# Mutating a minibinder against C-type lectin domain family 4 member A

The surface this binder covers is a patch of loops, flanked by the end of a helix and short stretches of strand. It offers basic side chains, exposed backbone and some hydrophobic area. It belongs to C-type lectin domain family 4 member A, from Boreoeutheria, and the design facing it is a helical minibinder of 92 residues.

Target sequence: MTSEVTYAEVRFKNEPQSLGTKSEPPAGKDWSCCPKNWTSFSSNCYFISTEQNIWDESEKRCSRMEAHLLVINTKDEQDIITRKLKLTSVYYVGLSDPEGKRHWQWVDQTPYNESATFWHRGEPNNPYERCVVLNVRSGEWGWNDVPCNDRHKSICKMMKIYL

Starting binder: SIMEDYIRRLRALARAEPPRSRRRNYYEIIVAGIKRYMADEAAGKVPPEKLRAVRARLEELMGKLFRDVGSMTEADVFEIADQASEAVSLLD

Predicted complex (target, then binder):
């Protein structure tokens, strides 16, 4: 299933300045939109799935929407997204250790940066847990390693479409 | 405030549980929900009627929890945490 781009409740921030019509963005300005029912933040769109699936199926479902599982680049990104999550729920993100060698890999090939990680204290702690979720522990969102065949909700991410 | 009192009491309940127990985590989840309510109340960006509804629900849930916690199972505590989580999701 491909994602739908909708303009219903999302107005471009600037009316386009066109070459004789209203179809193009203003000079020196960017404008963008996200599919219907997706959350906008910065240059990206996010979809919070309530279906519970194993990691591989969760990624496949994001791919059907022309997205991928969430790649978290900054603390601000995590904070914005987690405000929209249910505190009792667990959500897959796009980080895994497919070879079991503690070589964490983002699904979009973003380099894993140990200086920009948000693991819960004491995590990762199990070499057989090769997939990553966001969950709440000690009142705070963070990352936990889990078995990849556990069923969890998930979060998809795609870049905004700039027109 | 009443919300700060709830947090202190929930943390006391959590400290009485083993460090990695699910029951302890559920108390801590409820704390996170109350802190989200307090942050949104302080920010002033949520309509007052919605804040009042969520506050009333949290007070109801905390009243039930503190009255009955001695007889609650782990599943009962989860249900309170889940209902508190659902209540604060209305703030978004």
């Amino acid at each position: 299933m491909t994602s739908e781009v909708t303009y219903a409740e999302v107005r471009f921030k600037n009316e386009p300045q066109s070459l004789g019509t209203k179809s193009e963005p203003p000079a020196g300005k960017d404008w963008s939109c996200c599919p219907k029912n997706w959350t906008s933040f910065s240059s990206n769109c996010y979809f919070i799935s309530t279906e519970q699936n194993i990691w591989d199926e969760s990624e496949k479902r994001c791919s059907r929407m022309e997205a991928h599982l969430l790649v978290i680049n900054t603390k601000d990104e995590q904070d914005i997204i987690t405000r929209k999550l249910k505190l009792t729920s667990v959500y897959y993100v796009g980080l895994s250790d497919p070879e079991g060698k503690r070589h964490w890999q983002w699904v979009d090939q973003t380099p894993y940066n140990e200086s920009a990680t948000f693991w819960h204290r004491g995590e990762p702690n199990n070499p057989y847990e090769r997939c990553v979720v966001l969950n709440v522990r000690s009142g705070e969102w963070g990352w936990n390693d889990v078995p990849c065949n556990d069923r969890h909700k998930s979060i998809c991410k795609m870049m905004k479409i700039y027109l | 405030s009443i919300m700060e009192d709830y947090i202190r009491r929930l943390r006391a309940l959590a400290r009485a549980e083993p460090p990695r127990s699910r029951r302890r985590n559920y108390y801590e989840i409820i704390v996170a929900g109350i802190k989200r309510y307090m942050a949104d109340e302080a920010a002033g960006k949520v309509p007052p009627e919605k804040l009042r509804a969520v506050r009333a629900r949290l007070e109801e849930l905390m009243g039930k929890l503190f009255r009955d916690v001695g007889s609650m199972t782990e599943a009962d505590v989860f249900e309170i945490a889940d209902q508190a989580s659902e209540a604060v999701s209305l703030l978004d």

All structures and binding effects here are model predictions, and experiments might show something different.

At the start, the binder's helix 2 runs across the patch. Its Asn25 and Glu28 hydrogen bond to the target's backbone at Val136 and Ser138, Ile29 rests on Leu87, Thr88 and Val136, and Arg36 and Asp40 meet Arg83. From helix 4, Phe78 lies against the target's Thr88, while Asp82 and Glu86 form salt bridges with Lys86.

Each step mutates the baseline, meaning the best design so far.

## Step 1: p.Asp92Asn

The p.Asp92Asn variant's affinity probably rises above that of the starting design. The binder's C-terminal residue only brushes the target's Arg83 and Lys84, both before and after. Removing a negative charge beside basic residues is no obvious advantage, and the contacts don't explain the gain. Asn92 joins the baseline.

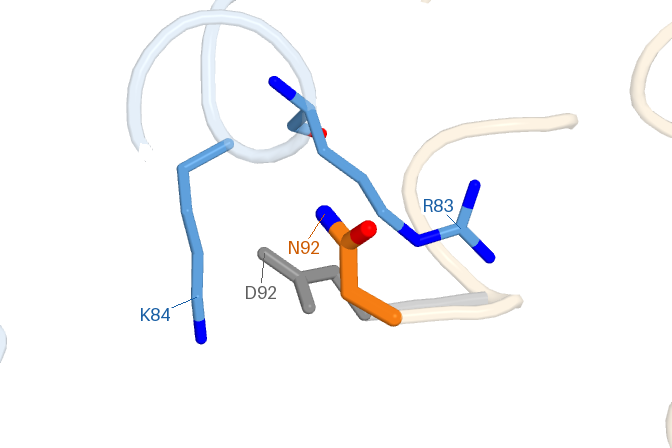
Close-up of p.Asp92Asn near Arg83 and Lys84, with the old side chain in gray, the new one in orange and the target's residues in blue. Throughout, dashed lines are the polar contacts of just the one model drawn; the text follows the consensus of the predictions, so the two can differ.

## Step 2: p.Asp40Glu/p.Ser85Gln

Applied to this binder, p.Asp40Glu/p.Ser85Gln is predicted to be very detrimental to binding. In the current baseline, Asp40 on helix 2 has no lasting contact, while Ser85 on helix 4 nestles against the target's Lys86 and Leu87. The variant cannot be placed reliably on the target. Glutamine may be too long for the serine's spot, but this step cannot separate the two mutations.

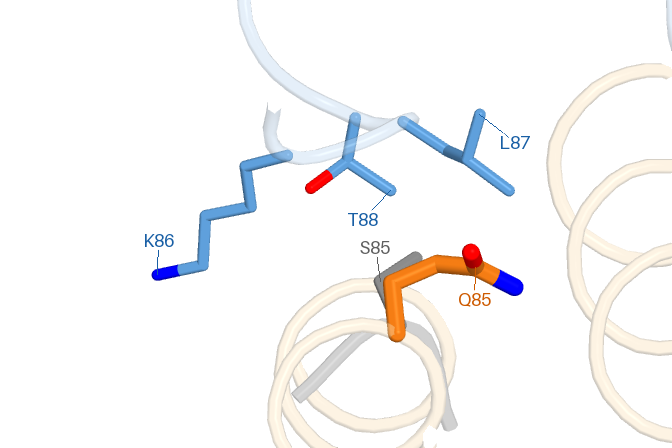
The p.Ser85Gln site with the target's Lys86, Leu87 and Thr88.

## Step 3: p.Phe78Ser/p.Asn92Trp

The p.Phe78Ser/p.Asn92Trp variant brings a large loss of predicted affinity. Serine removes the helix 4 ring that covers the target's Thr88, and tryptophan adds bulk to the tail near Arg83 and Lys84. Either could be responsible, and the modelled complex is too uncertain to show new contacts.

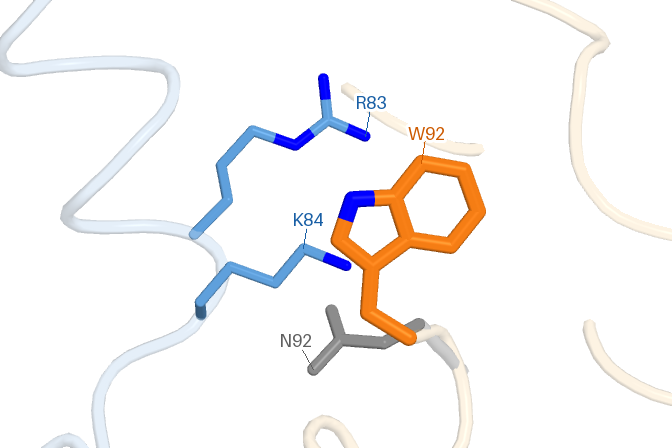
The p.Asn92Trp site beside the target's Arg83 and Lys84.

## Step 4: p.Phe78Tyr/p.Glu86Ala

In the model, p.Phe78Tyr/p.Glu86Ala favors binding. Tyrosine keeps an aromatic ring against the target's Thr88, while alanine gives up the salt bridge to Lys86.

Other contacts shift too. The binder's Lys35 pairs with Glu140, and Glu28 and Ser85 gain hydrogen bonds to the backbone of Gly139 and Leu87, respectively. Meanwhile Asn25 lets go of Val136, and Ser85 moves off Lys86. The new fit may account for the gain, though neither mutation can take the credit alone. Both carry forward.

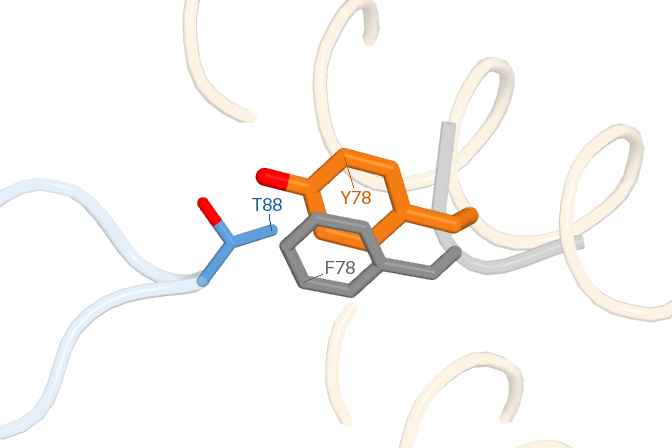
The p.Phe78Tyr mutation next to the target's Thr88.

## Step 5: p.Leu10Ala

For p.Leu10Ala, predicted affinity is lower than the baseline's. Neither side chain at this helix 1 position keeps contact with the target, so a smaller residue may alter how the binder's own helices fit together. Helix 2 gains contacts around the target's Leu85 and Leu87, but Glu28 loses its bond to Gly139 and Lys35 parts from Glu140. Leu10 stays.

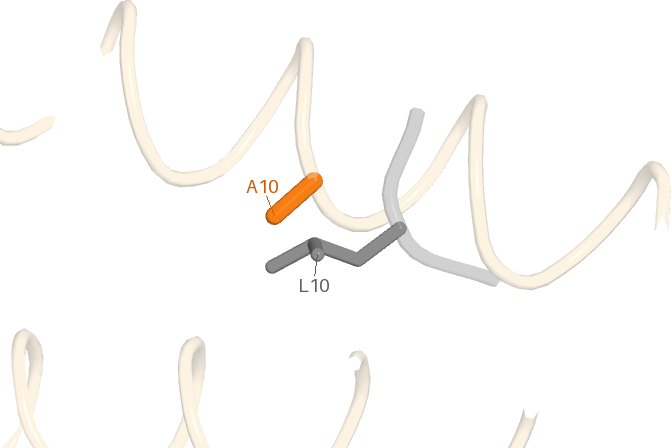
The p.Leu10Ala site, with no target residue near enough to draw.

## Step 6: p.Asn25Met

With p.Asn25Met, modelled binding drops sharply. Asn25, on helix 2, grazes the target's Val136 and Arg137, whereas methionine finds no stable contact. The binder's Asp82 also loses its hydrogen bond to Thr88. A short polar residue may suit this edge better than a long hydrophobic one, although such modest changes hardly explain the size of the drop.

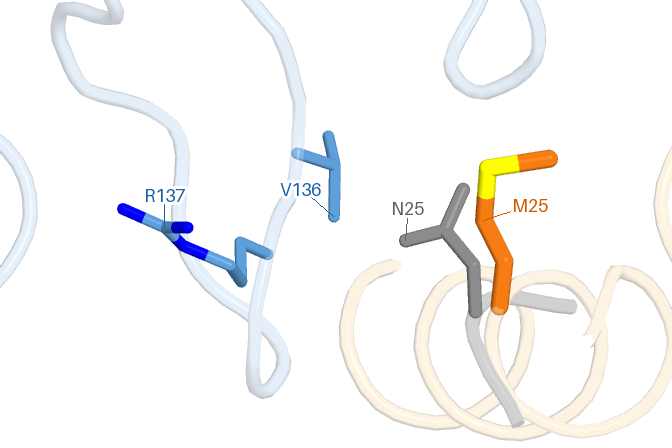
The p.Asn25Met mutation near the target's Val136 and Arg137.

## Step 7: p.Asn92Asp

The affinity of p.Asn92Asp, which reverses step 1, probably sinks below the baseline. By now Asn92 hydrogen bonds to the backbone of the target's Arg83. Aspartate instead leans on Lys84 and forms a salt bridge with it. An exposed ion pair may be worth less here than the backbone bond, and the result agrees with step 1. Asn92 remains.

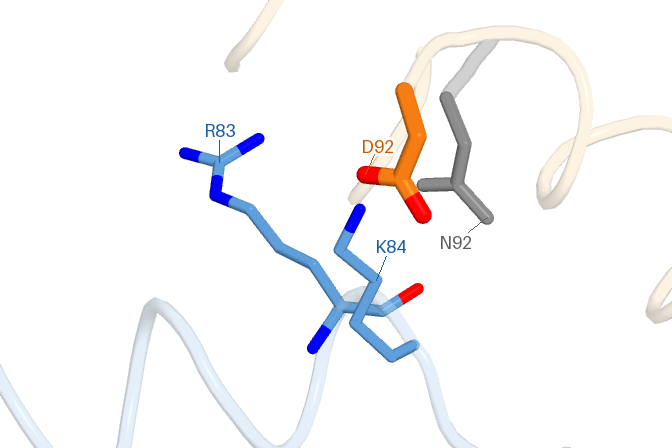
The p.Asn92Asp reversal beside the target's Arg83 and Lys84.

## Step 8: p.Arg36Tyr

In this binder, p.Arg36Tyr is predicted to be roughly neutral for binding. Arg36, on helix 2, lies against the target's Arg83 and bonds to its backbone, at the price of bringing like charges together. Tyrosine removes that repulsion, rests on Arg83 and Leu87, and hydrogen bonds to Trp141. However, the binder's links from Glu28 to Gly139 and from Lys35 to Glu140 disappear. Gains and losses plausibly cancel, and the baseline keeps Arg36.

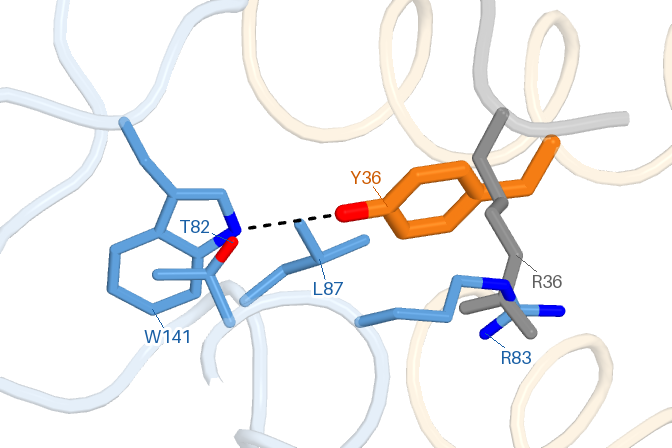
The p.Arg36Tyr mutation among the target's Thr82, Arg83, Leu87 and Trp141.

## Step 9: p.Arg20Ser/p.Ala32Thr

The p.Arg20Ser/p.Ala32Thr pair leads to a predicted loss of affinity. In a binder loop, Arg20 skims the target's Asn125, a contact serine does not keep. On helix 2, Ala32 sits against Gly139, while threonine bonds to that glycine's backbone and touches Leu87. Again, Glu28 loses its bond to Gly139 and Lys35 its salt bridge. The branched side chain may nudge the helix, but the loop mutation could matter too. Neither is kept.

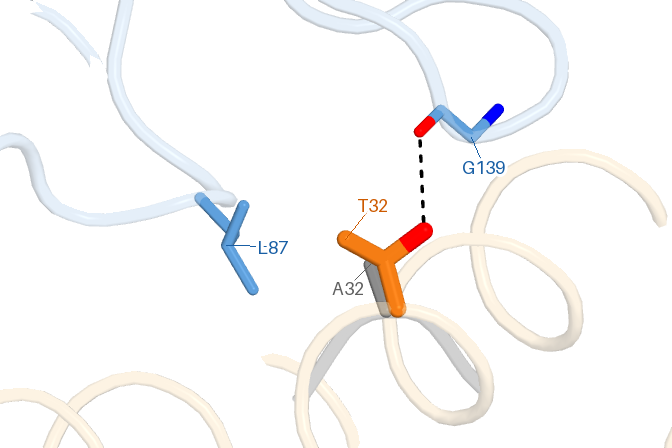
The p.Ala32Thr site with the target's Leu87 and Gly139, the old binder superimposed on the new pose.

## Step 10: p.Glu28Gln

Applied to the baseline, p.Glu28Gln strongly disfavors predicted binding. Glu28 lies against the target's Ser138 and hydrogen bonds to the backbone of Gly139. Glutamine stays against Ser138 but bonds to that residue's backbone instead. The side chains are nearly the same size, so the charge probably matters, perhaps because a carboxylate is a stronger acceptor for the loop's backbone NH groups.

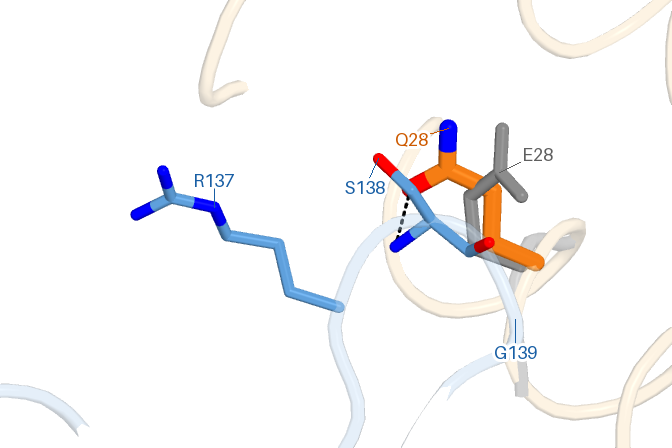
The p.Glu28Gln mutation beside the target's Arg137, Ser138 and Gly139.

## Step 11: p.Asp40Glu

For p.Asp40Glu alone, computed affinity is far lower than the baseline's. Asp40 now forms a salt bridge with the target's Arg83, and glutamate fails to hold it despite having the same charge. Helix 2 picks up contacts with Ser138, Leu85 and Leu87, but Glu28 and Lys35 lose their links to Gly139 and Glu140. Side-chain length seems critical here, and this mutation could have been enough to cause the loss in step 2.

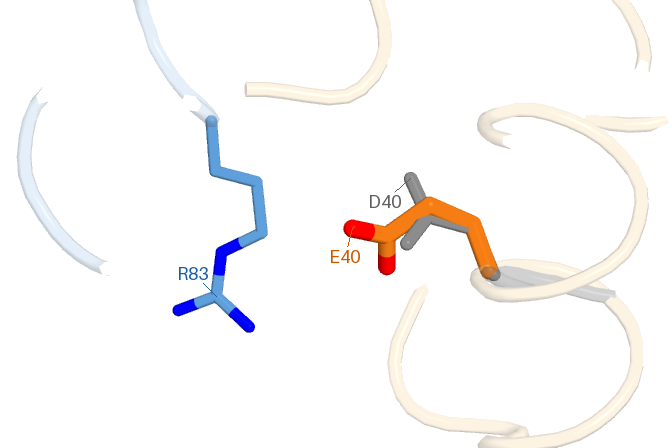
The p.Asp40Glu site and the target's Arg83, with the old binder overlaid on the new pose.

## Step 12: p.Pro48Glu

Given p.Pro48Glu, predicted binding stays about level. Neither proline nor glutamate at this helix 3 position engages the target, which fits the lack of effect. The baseline is unchanged.

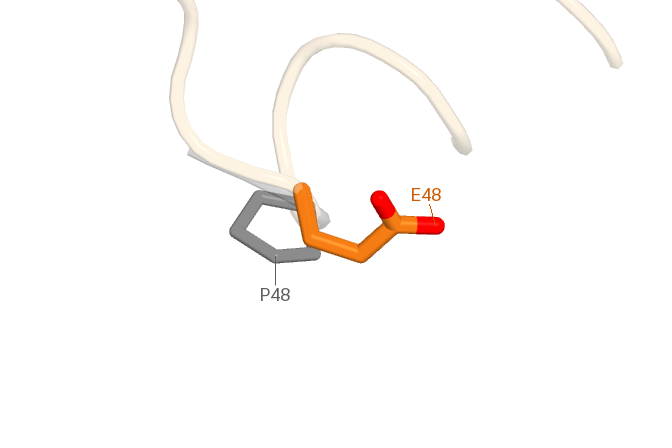
The p.Pro48Glu site, with no target residue close enough to show.

## Step 13: p.Ile29Leu/p.Gly33Arg

The p.Ile29Leu/p.Gly33Arg variant's affinity probably falls far below the baseline. Ile29 makes hydrophobic contact with the target's Leu87, Thr88 and Val136, and Gly33, one turn along helix 2, just reaches Leu87. No dependable binding arrangement emerges for the variant. Arginine may not fit where glycine sat, and leucine's different branching may spoil the packing, but their effects cannot be told apart.

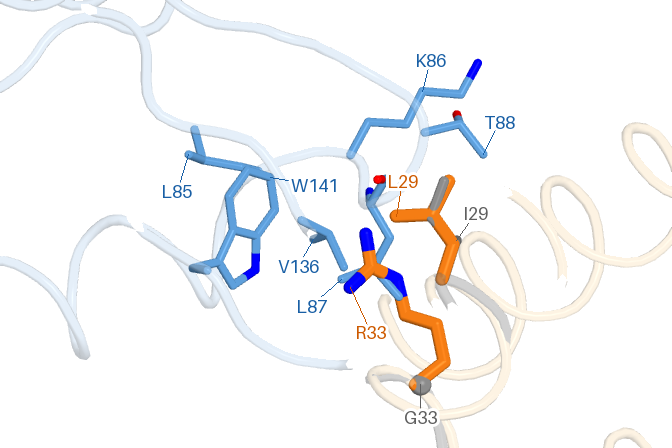
The p.Ile29Leu/p.Gly33Arg variant laid onto the earlier design's pose, with target residues including Leu87, Thr88 and Val136.

## Step 14: p.Lys35Arg/p.Ser85Asn

Together, p.Lys35Arg/p.Ser85Asn is predicted to do severe harm to binding. Lys35 supplies the salt bridge to the target's Glu140, while Ser85 tucks against Leu87 and bonds to its backbone. Both replacements are bulkier, and the model no longer settles on a clear way to seat the binder. As in step 2, a larger residue at position 85 accompanies a steep loss, but again it comes with a second mutation.

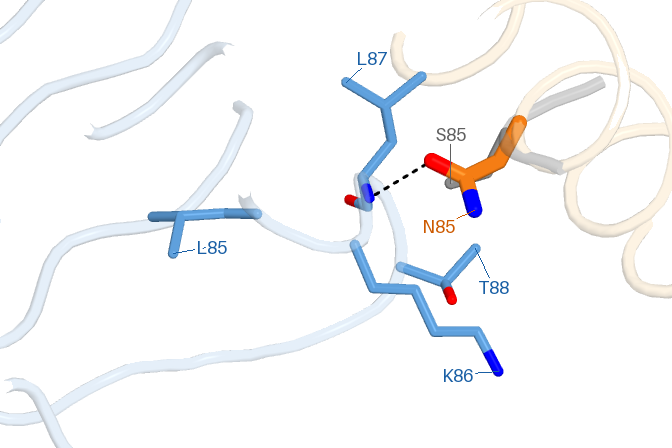
The p.Ser85Asn site with the target's Leu85, Lys86, Leu87 and Thr88.

## Step 15: p.Lys35Arg

On its own, p.Lys35Arg gives a loss of predicted affinity. Arginine keeps the positive charge but not the salt bridge to the target's Glu140, perhaps because its broad tip needs a different geometry. The binder's Asn25 and Ala32 gain contacts, while Glu28 and Ser85 lose their backbone bonds to Gly139 and Leu87. The loss is milder than in step 14, suggesting that Asn85 added to the harm there. Lys35 stays.

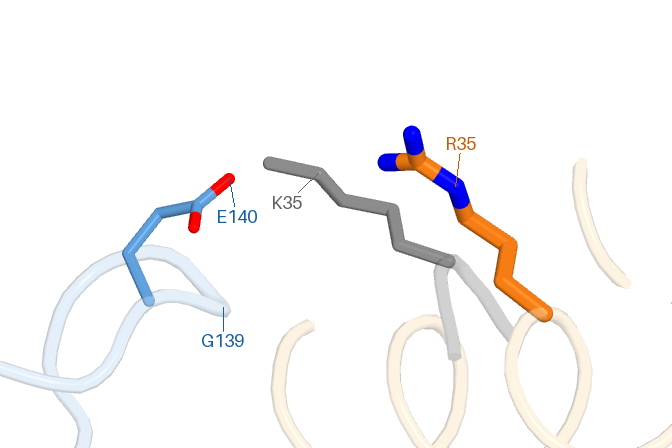
The p.Lys35Arg mutation near the target's Gly139 and Glu140.

## Step 16: p.Arg24His

Applied to the baseline, p.Arg24His favors binding in the model. Neither residue at this helix 2 position holds a contact with the target, but the binder's Arg11, on helix 1, gains a hydrogen bond to the backbone of Ser138. The benefit is probably indirect, perhaps from making room or easing positive charge near Arg11. His24 is kept.

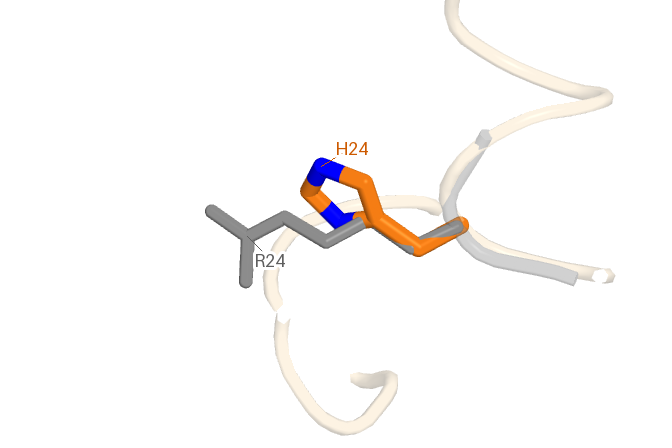
The p.Arg24His site, with no target residue within drawing range.

## What this target wants

The best design carries p.Arg24His/p.Phe78Tyr/p.Glu86Ala/p.Asp92Asn. Its predicted binding is far better than the starting design's, and its interface is modelled with confidence.

Final binder: SIMEDYIRRLRALARAEPPRSRRHNYYEIIVAGIKRYMADEAAGKVPPEKLRAVRARLEELMGKLFRDVGSMTEADVYEIADQASAAVSLLN

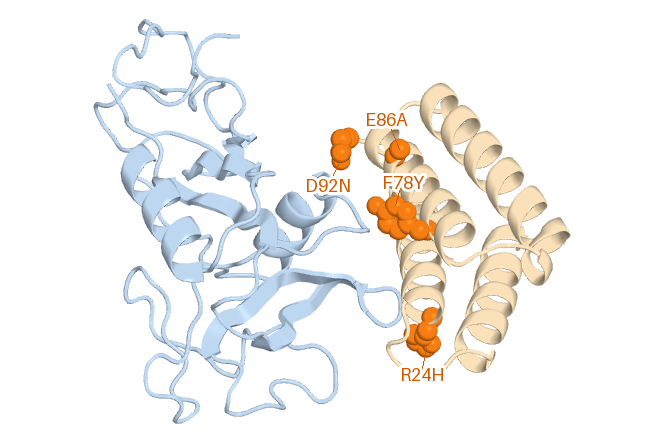
The whole final complex, with the target in pale blue, the binder in pale orange and the side chains that differ from the start as orange spheres.

The predictions favor precisely sized charged residues along the binder's helix 2: glutamate at 28 for the target's Ser138–Gly139 loop, lysine at 35 for Glu140, and aspartate at 40 for Arg83. Among them, Ile29 covers Leu87, Thr88 and Val136, while Val31 and Ala32 lie against Gly139. Position 36 accepts arginine or tyrosine.

On helix 4, the favored design has an aromatic ring at 78 over Thr88, Asp82 paired with Lys86, and a small serine at 85 bonded to the backbone of Leu87. These preferences are less certain, since none was tested alone. At the binder's tail, neutral Asn92 is preferred to aspartate. At the edge of the site, its Arg11 reaches Ser138 and its Arg20 pairs with Glu123.

The models argue against even conservative swaps at 28, 35 and 40, against methionine at 25 and against trimming Leu10. Added bulk at 32, 33 or 85 also looks risky, though that evidence comes only from paired mutations. A new contact is no guarantee of better predicted binding, especially when it displaces the links to Gly139 and Glu140.